Scientist: Which surface does the binder cover on this LysR family transcriptional regulator from Intrasporangiaceae?

Colleague: Mostly a long helical face, greasy in the middle with arginines toward either end, plus a neighbouring helix and the chain's start. The binder, an 84-residue miniprotein, lays two helices along it. All the structures and outcomes here are computed, not measured.

Scientist: The target's sequence is MDLHLLKAFLAVAEAGSVSSAAEQLGYSQPGLSHRIQTLERELGCVLFRRRGNGMTLTREGQMLLPYARMTVAMMRDVNQAIAEFRDLRLAARNAQERNAQDRNSPDRNSPDRNEPRD

Our first baseline is the starting binder, MSEEEREREREVERRIQELFSKNYKNFLAGLSEAAEVEKKLKESGESSDEEIEKVLKKAMKDFEKEMKEIFKKVLKILREALKD

Modelled complex:
Amino acid sequence: MDLHLLKAFLAVAEAGSVSSAAEQLGYSQPGLSHRIQTLERELGCVLFRRRGNGMTLTREGQMLLPYARMTVAMMRDVNQAIAEFRDLRLAARNAQERNAQDRNSPDRNSPDRNEPRD
Amino acid sequence: MSEEEREREREVERRIQELFSKNYKNFLAGLSEAAEVEKKLKESGESSDEEIEKVLKKAMKDFEKEMKEIFKKVLKILREALKD
Repeated sequence: MDLHLLKAFLAVAEAGSVSSAAEQLGYSQPGLSHRIQTLERELGCVLFRRRGNGMTLTREGQMLLPYARMTVAMMRDVNQAIAEFRDLRLAARNAQERNAQDRNSPDRNSPDRNEPRD
Repeated sequence: MSEEEREREREVERRIQELFSKNYKNFLAGLSEAAEVEKKLKESGESSDEEIEKVLKKAMKDFEKEMKEIFKKVLKILREALKD
């Protein structure tokens, strides 16, 4: 399951039409429709039905909605957690390098100046 | 929609939410392991960058693999709920 298929599904469900969702995402309408059709094929069910000039969720679409929301949110949270872990490591290394440079000053001679370490 | 259908939908959402929460908790444990590996390597004076990246990549790979398994379970749950 590709994440961008679930994002396409969410955009159409929230916008109520393919044209509005395509505009919001910056996609062509045929490209967005293709993503929806790909998702429907992988699931083996129809997720939307036409109602007037818009789209509404089928029962299957309504049941998929919480899963799609949770997936997009969780992937964002996981990627952010990894990025934050890497940023904290980099910040701690930069602080440690500054402490090592200060320790090499003529009036410094201790490897630990009571500053936090990684 | 009948009350039985509403209860079924609530149970489906609950089962899915439990699967997601468990996977996220396991992922966070993987990050904690990376922090412990870094602490141990620093105490021994060894370079840690490659080892930490291996642990982070493994945590992410394991998380993504379990998300695919959760999707298969979600498909089964949804198909069972929709058979009526």

The first mutant carries Asp49→Leu and Glu53→Ala. Asp49 forms salt bridges with the target's Arg89 and Arg93, and Glu53 with its Arg86. Is binding lost?

Colleague: Yes, predicted binding falls sharply, and the binder has no reliable placement. Removing both acids probably leaves that arginine patch short of countercharge.

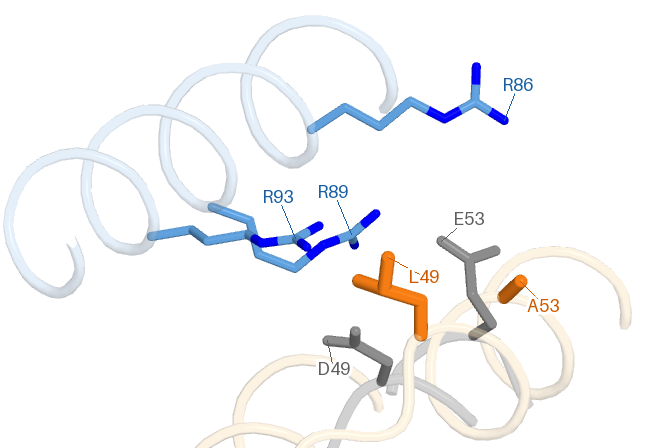
Asp49→Leu and Glu53→Ala by the target's Arg86, Arg89 and Arg93, with old side chains gray, new ones orange and target residues blue. Each close-up shows one of several predicted models, with close polar atoms joined by dashes; the discussion ignores those that don't recur across predictions.

Scientist: Ile16 rests on the target's Tyr67 and Met70, and Phe27 on its Val78 and Ile82. Do Ile16→Gly and Phe27→Val qualify as an improvement?

Colleague: They don't; predicted binding goes far down. Gly16 only grazes Tyr67, and Val27 keeps Val78 but misses Ile82. Both shrink the greasy face, and glycine may also loosen the helix.

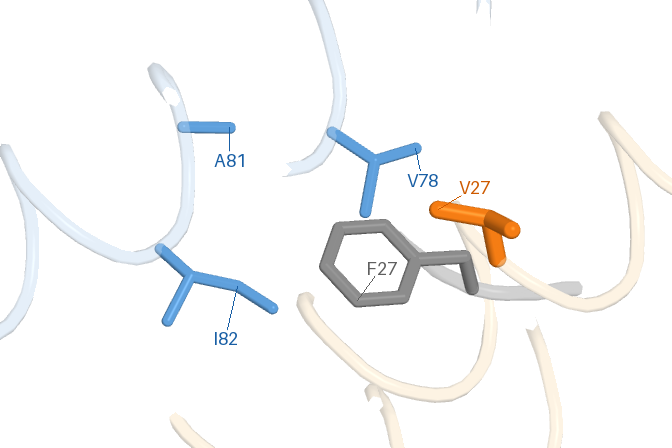
Phe27→Val with the target's Val78, Ala81 and Ile82.

Scientist: Take Phe27→Leu with Ile52→Glu, where Ile52 lies against the target's Phe85 and Arg89. Tighter, looser or the same?

Colleague: Much looser, by prediction, with no dependable pose. Leucine may not replace the ring's broad surface, or glutamate may sit badly beside Phe85.

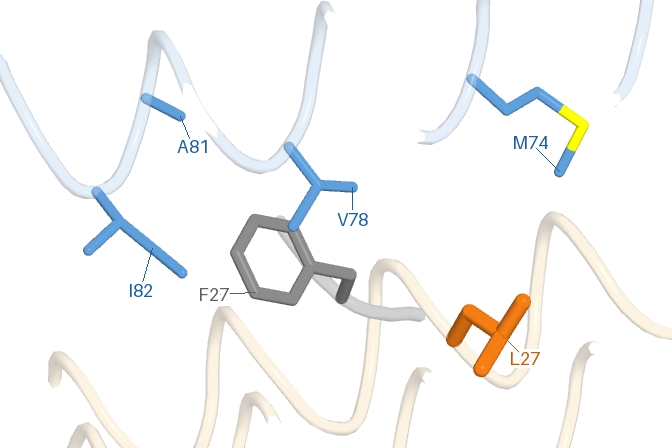
Phe27→Leu with the target's Met74, Val78, Ala81 and Ile82.

Scientist: Leu31 touches the target's Ala81. How would you characterise Leu31→Phe with Glu53→Met, at Arg86's partner?

Colleague: Very unfavourable in the model, which cannot place the binder confidently. The ring could crowd the interface, and methionine cannot form a salt bridge.

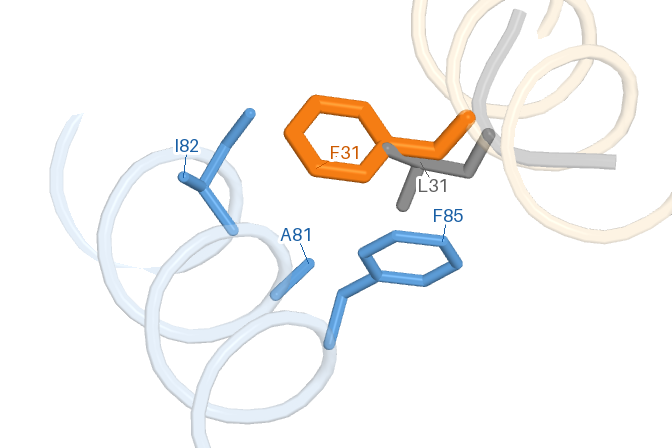
Leu31→Phe, laid onto the baseline's pose, with the target's Ala81, Ile82 and Phe85.

Scientist: Is binding lost with Glu53→Leu and Asp84→Glu? Besides Glu53's bridge, there is Asp84's faint contact with the target's Arg59.

Colleague: Yes, a steep decline is predicted. Neither new residue holds a contact, and the binder's Ser48 loses its hydrogen bond to the target's Arg89. Every mutant lacking Glu53 fares badly, suggesting its charge matters, though each has a second change.

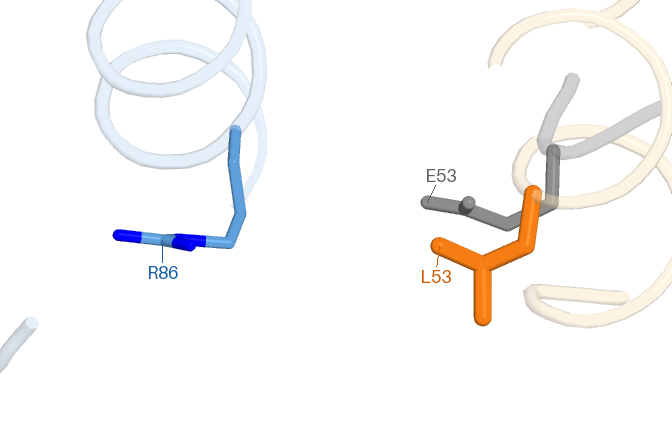
Glu53→Leu with the target's Arg86.

Scientist: Leu56 sits on the target's Phe85, and Arg79 hydrogen-bonds to the backbone of its Leu43. Do Leu56→Phe and Arg79→Lys earn a place?

Colleague: No, expected binding drops heavily, and the pose becomes uncertain. Both look conservative, but phenylalanine needs more room, and lysine has less reach than arginine.

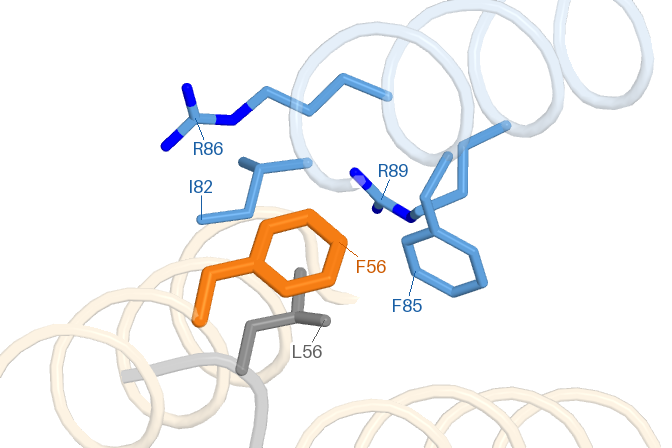
Leu56→Phe with the target's Ile82, Phe85, Arg86 and Arg89.

Scientist: Your verdict on Ile52→Tyr with Phe71→Asn? Ile52 meets the target's Phe85 and Arg89, while Phe71 nestles among its Met1, Leu43 and Tyr67.

Colleague: Far looser, as modelled. Tyr52 keeps its partners, but the binder's Leu56 slips off Phe85. Asn71 hydrogen-bonds to Tyr67 and Met1's backbone but leaves Leu43. Those bonds probably cannot repay the loss of a buried ring.

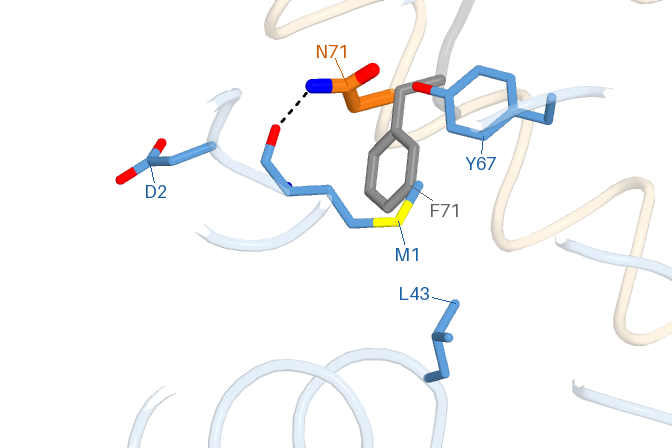
Phe71→Asn with the target's Met1, Asp2, Leu43 and Tyr67.

Scientist: Glu64 brushes the target's Met75, and the binder's Leu75 leans on the target's Leu43. What is the effect of Glu64→Ala with Leu75→Lys?

Colleague: Neutral: predicted binding is about unaltered, so the baseline stays. Ala64 makes no lasting contact, and Lys75 just skims the target's Glu42 and Leu43. Both positions seem to lie at a forgiving edge.

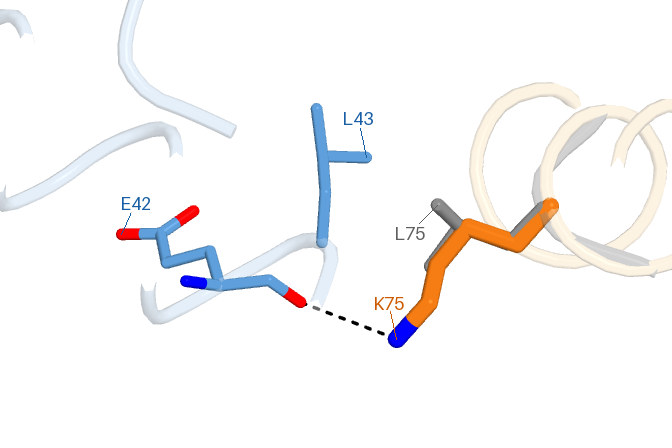
Leu75→Lys with the target's Glu42 and Leu43.

Scientist: Phe20 covers the target's Tyr67, Met70, Thr71 and Met74, and Leu78 touches its Met63. Is binding lost with Phe20→Gln and Leu78→Ile?

Colleague: No, it's predicted to gain, and this becomes the baseline. Gln20 still lies against Tyr67, Met70 and Met74, and hydrogen-bonds to Thr71 and Tyr67's backbone. Ile78 adds the target's Leu64, and the binder's Phe71 reaches its Leu39. Glutamine plausibly satisfies polar groups that a ring merely covers, though the snugger packing could matter as much.

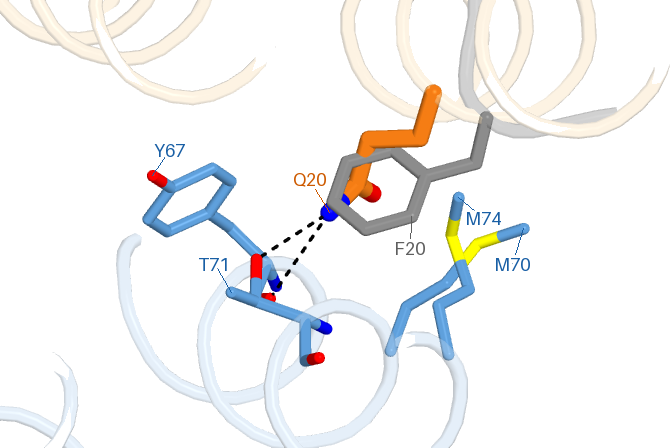
Phe20→Gln with the target's Tyr67, Met70, Thr71 and Met74.

Scientist: Glu5 scarcely meets the target's Arg59, and Leu31 rests on its Ala81. Do Glu5→Asn and Leu31→Gly qualify as a gain?

Colleague: They don't; computed binding goes down. Asn5 settles against Arg59, but Gly31 touches nothing, and the binder's Gln20 loses its bond to the target's backbone. Glycine likely costs both packing and helix stability.

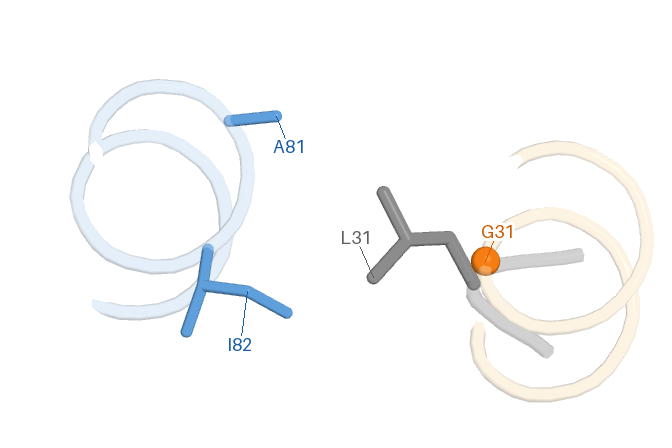
Leu31→Gly with the target's Ala81 and Ile82.

Scientist: Ile16 now contacts the target's Tyr67, and the binder's Ala81 the target's Met63. Tighter, looser or the same with Ile16→Leu and Ala81→Gly?

Colleague: Looser, in the prediction. Leu16 keeps Tyr67, but Gly81 loses contact. The binder's Val12 also leaves Met63, and its Gln20 leaves Tyr67, so small shape changes apparently unsettle the neighbours.

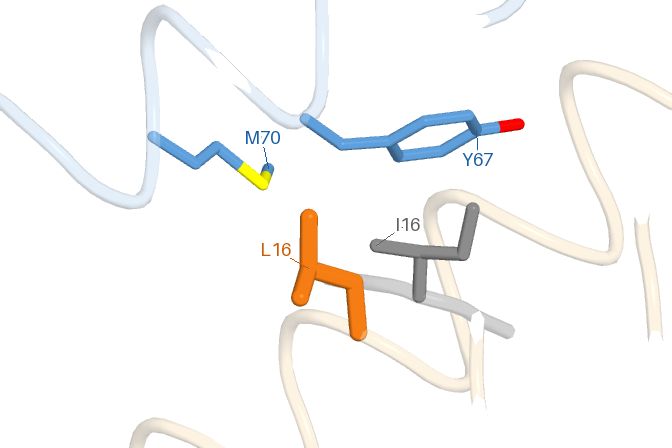
Ile16→Leu with the target's Tyr67 and Met70.

Scientist: Characterise Leu56→Ile with Ile70→Pro. Leu56 lies on the target's Phe85, and Ile70 is just within reach of its Tyr67.

Colleague: Strongly unfavourable for predicted binding. Ile56 keeps Phe85 and adds the target's Ile82, and Pro70 still grazes Tyr67, but the binder's Gln20 comes away from that tyrosine. I suspect proline, which disrupts a helix's backbone hydrogen bonding, though isoleucine isn't cleared.

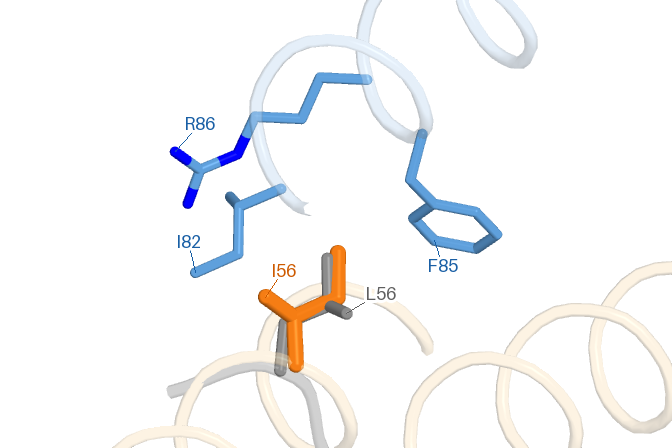
Leu56→Ile with the target's Ile82, Phe85 and Arg86.

Scientist: Glu50 has no regular partner, while Val74 presses on the target's Tyr67. Does binding suffer with Glu50→Arg and Val74→Gly?

Colleague: Yes, it's expected to decline. Neither new residue engages the target, and the binder's Phe71 and Ile78 lose the target's Leu39 and Leu64, respectively. Removing valine probably leaves a gap beside Tyr67.

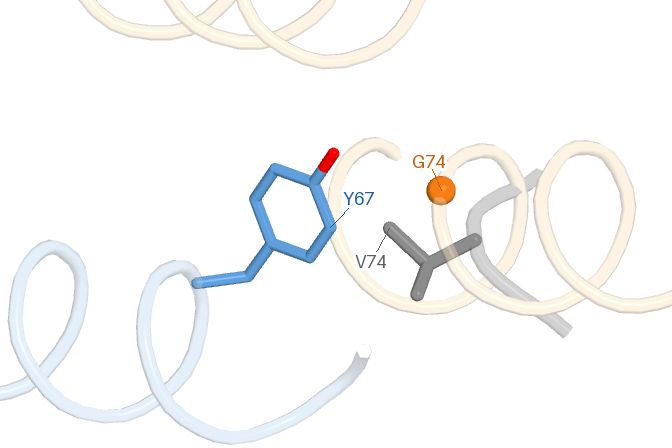
Val74→Gly with the target's Tyr67.

Scientist: Glu9 skims the target's Arg59 and Met63, and the binder's Met67 lies on the target's Thr71 and Met75. Do Glu9→Thr and Met67→Asp make the cut?

Colleague: They don't; predicted binding is roughly flat. Thr9 lightly touches Met63, and Asp67 only brushes the target's Tyr67 and Thr71. The methionine's packing seems dispensable, at least in this pairing.

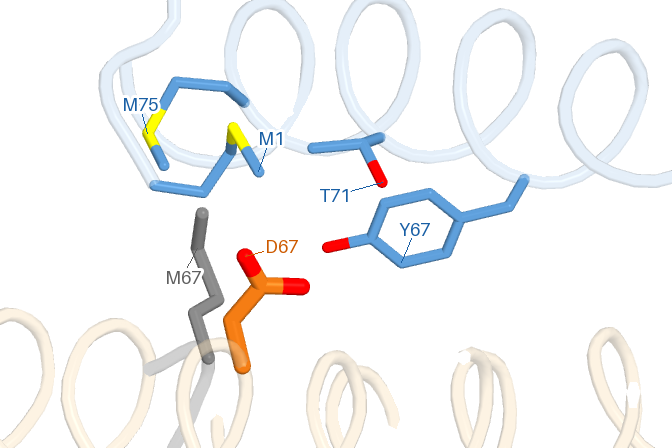
Met67→Asp with the target's Met1, Tyr67, Thr71 and Met75.

Scientist: Ala34 sits against the target's Phe85, which Ala35 just reaches. What's the verdict on Ala34→Ile with Ala35→His?

Colleague: Much looser, the model says. Ile34 meets the target's Ile82 instead, His35 finds no partner, and the binder's Glu38 and Phe71 stop packing against the target's Arg89 and Leu43, respectively. Small residues probably let the helix approach Phe85 closely.

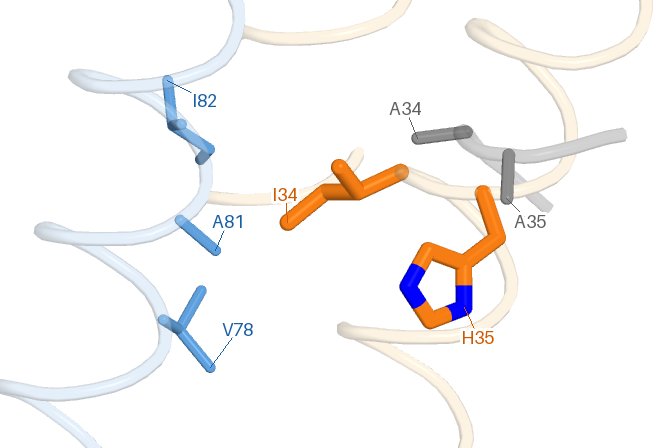
Ala34→Ile and Ala35→His, with the old binder laid onto the new pose, by the target's Val78, Ala81 and Ile82.

Scientist: What is the effect of Val74→Leu with Leu82→Glu? Val74 touches the target's Tyr67, and Leu82 spans its Arg59, Glu60 and Met63.

Colleague: Unfavourable: modelled binding suffers. Leu74 keeps Tyr67 and adds the target's Leu64, which the binder's Ile78 loses. Glu82 gives up leucine's packing and sits near Glu60, so repulsion between like charges is a likely contributor.

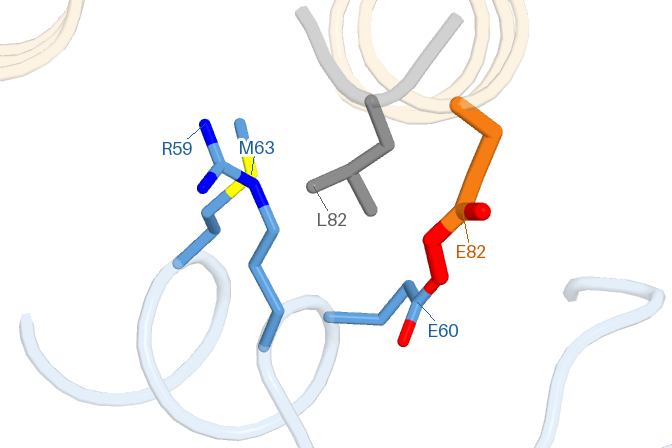
Leu82→Glu with the target's Arg59, Glu60 and Met63.

Scientist: Phe27 covers the target's Val78 and Ile82, and Phe71 its Met1, Leu39, Leu43 and Tyr67. Is binding lost with Phe27→Tyr and Phe71→Arg?

Colleague: Yes, predicted binding plunges, and the binder shifts. Tyr27 retains only Val78, while Arg71 trades the greasy pocket for a salt bridge with the target's Glu42. As with asparagine, a polar contact seems a poor substitute there, although Tyr27 may share the blame.

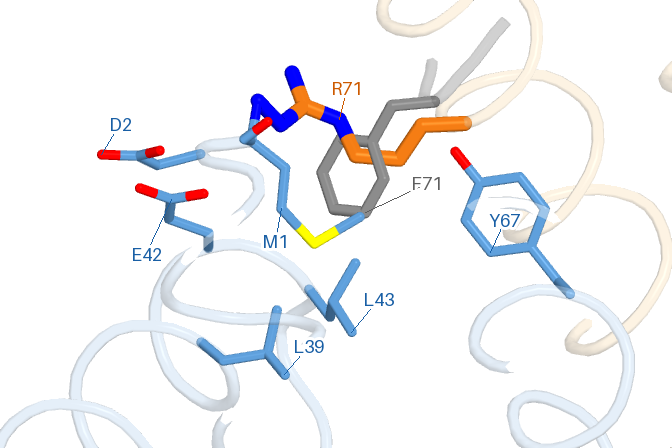
Phe71→Arg with the target's Met1, Asp2, Leu39, Glu42, Leu43 and Tyr67.

Scientist: Does Leu31→Asn with Glu50→Ala count as progress? Leu31 contacts the target's Ala81, and Glu50 nothing consistently.

Colleague: It doesn't; expected binding goes down. Ala50 stays out of contact, Asn31 hardly reaches the target's Ala81 and Ile82, and the binder's Tyr24 leaves the target's Met74. Taken with the phenylalanine and glycine mutants, this suggests position 31 suits a medium-sized greasy residue.

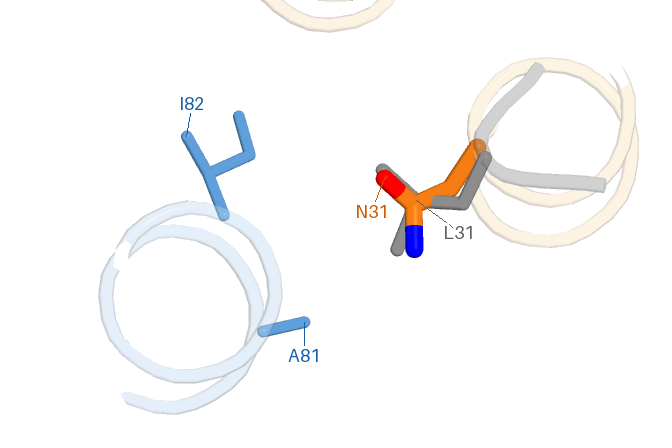
Leu31→Asn with the target's Ala81 and Ile82.

Scientist: Glu9 lightly touches the target's Arg59 and Met63, and Leu75 rests on its Leu43. Tighter, looser or the same with Glu9→Asp and Leu75→Val?

Colleague: Tighter, by prediction, so both changes enter the baseline. Asp9 forms a salt bridge with Arg59, Val75 keeps Leu43, and the binder's Phe71 adds the target's Glu42. The shorter acid may position its charge better, and valine may make room for the ring, but their contributions can't be separated.

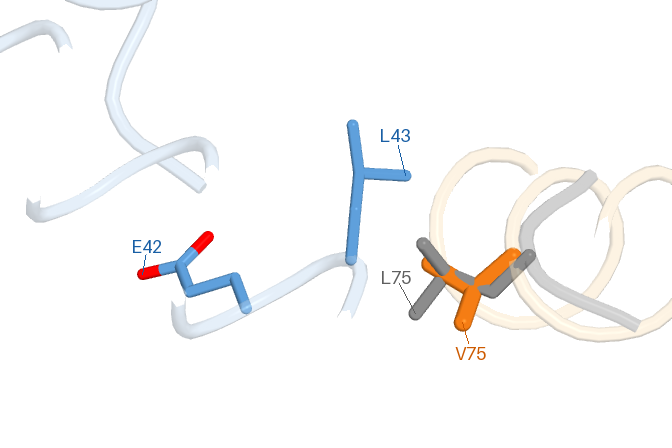
Leu75→Val with the target's Glu42 and Leu43.

Scientist: Which design is best overall?

Colleague: That one, carrying Glu9→Asp, Phe20→Gln, Leu75→Val and Leu78→Ile. It has a confidently modelled interface and is predicted to bind better than the start.

Its sequence is MSEEERERDREVERRIQELQSKNYKNFLAGLSEAAEVEKKLKESGESSDEEIEKVLKKAMKDFEKEMKEIFKKVVKIIREALKD

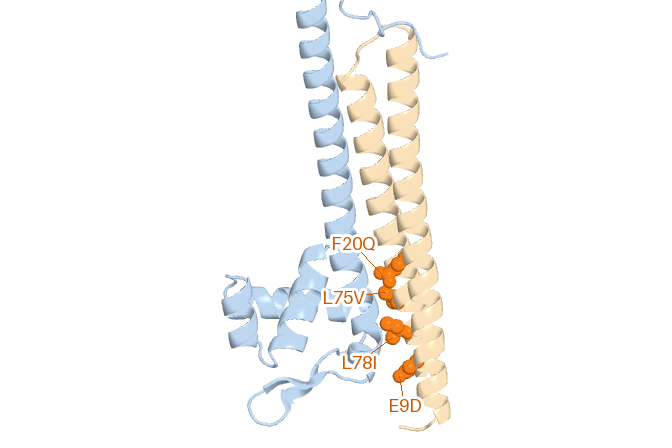
The final complex, with the target pale blue, the binder pale orange and side chains that differ from the start as orange spheres.

Scientist: So what does this target want from a binder?

Colleague: The changes come in pairs, so single positions are inferences, but the predictions favour a greasy core with acids at both ends. Keep the binder's Phe71 in the pocket by the target's Leu43 and Tyr67, and Phe27 over its Val78 and Ile82. Surround them with medium-sized hydrophobic residues at binder positions 16, 31, 52, 56, 74, 78 and 82, and keep 34 and 35 small where they face the target's Phe85.

The favoured polar residues have definite partners: the binder's Gln20 bonds to the target's Thr71 and Tyr67 backbone, Asp9 pairs with Arg59, and Glu38, Asp49 and Glu53 meet the patch of Arg86, Arg89 and Arg93. Binder positions 64, 67 and 75 look more tolerant. The predictions argue against glycine or proline in the contacting helices, polar replacements for Phe71, an acid beside the target's Glu60, and stripping the acids that face its arginines.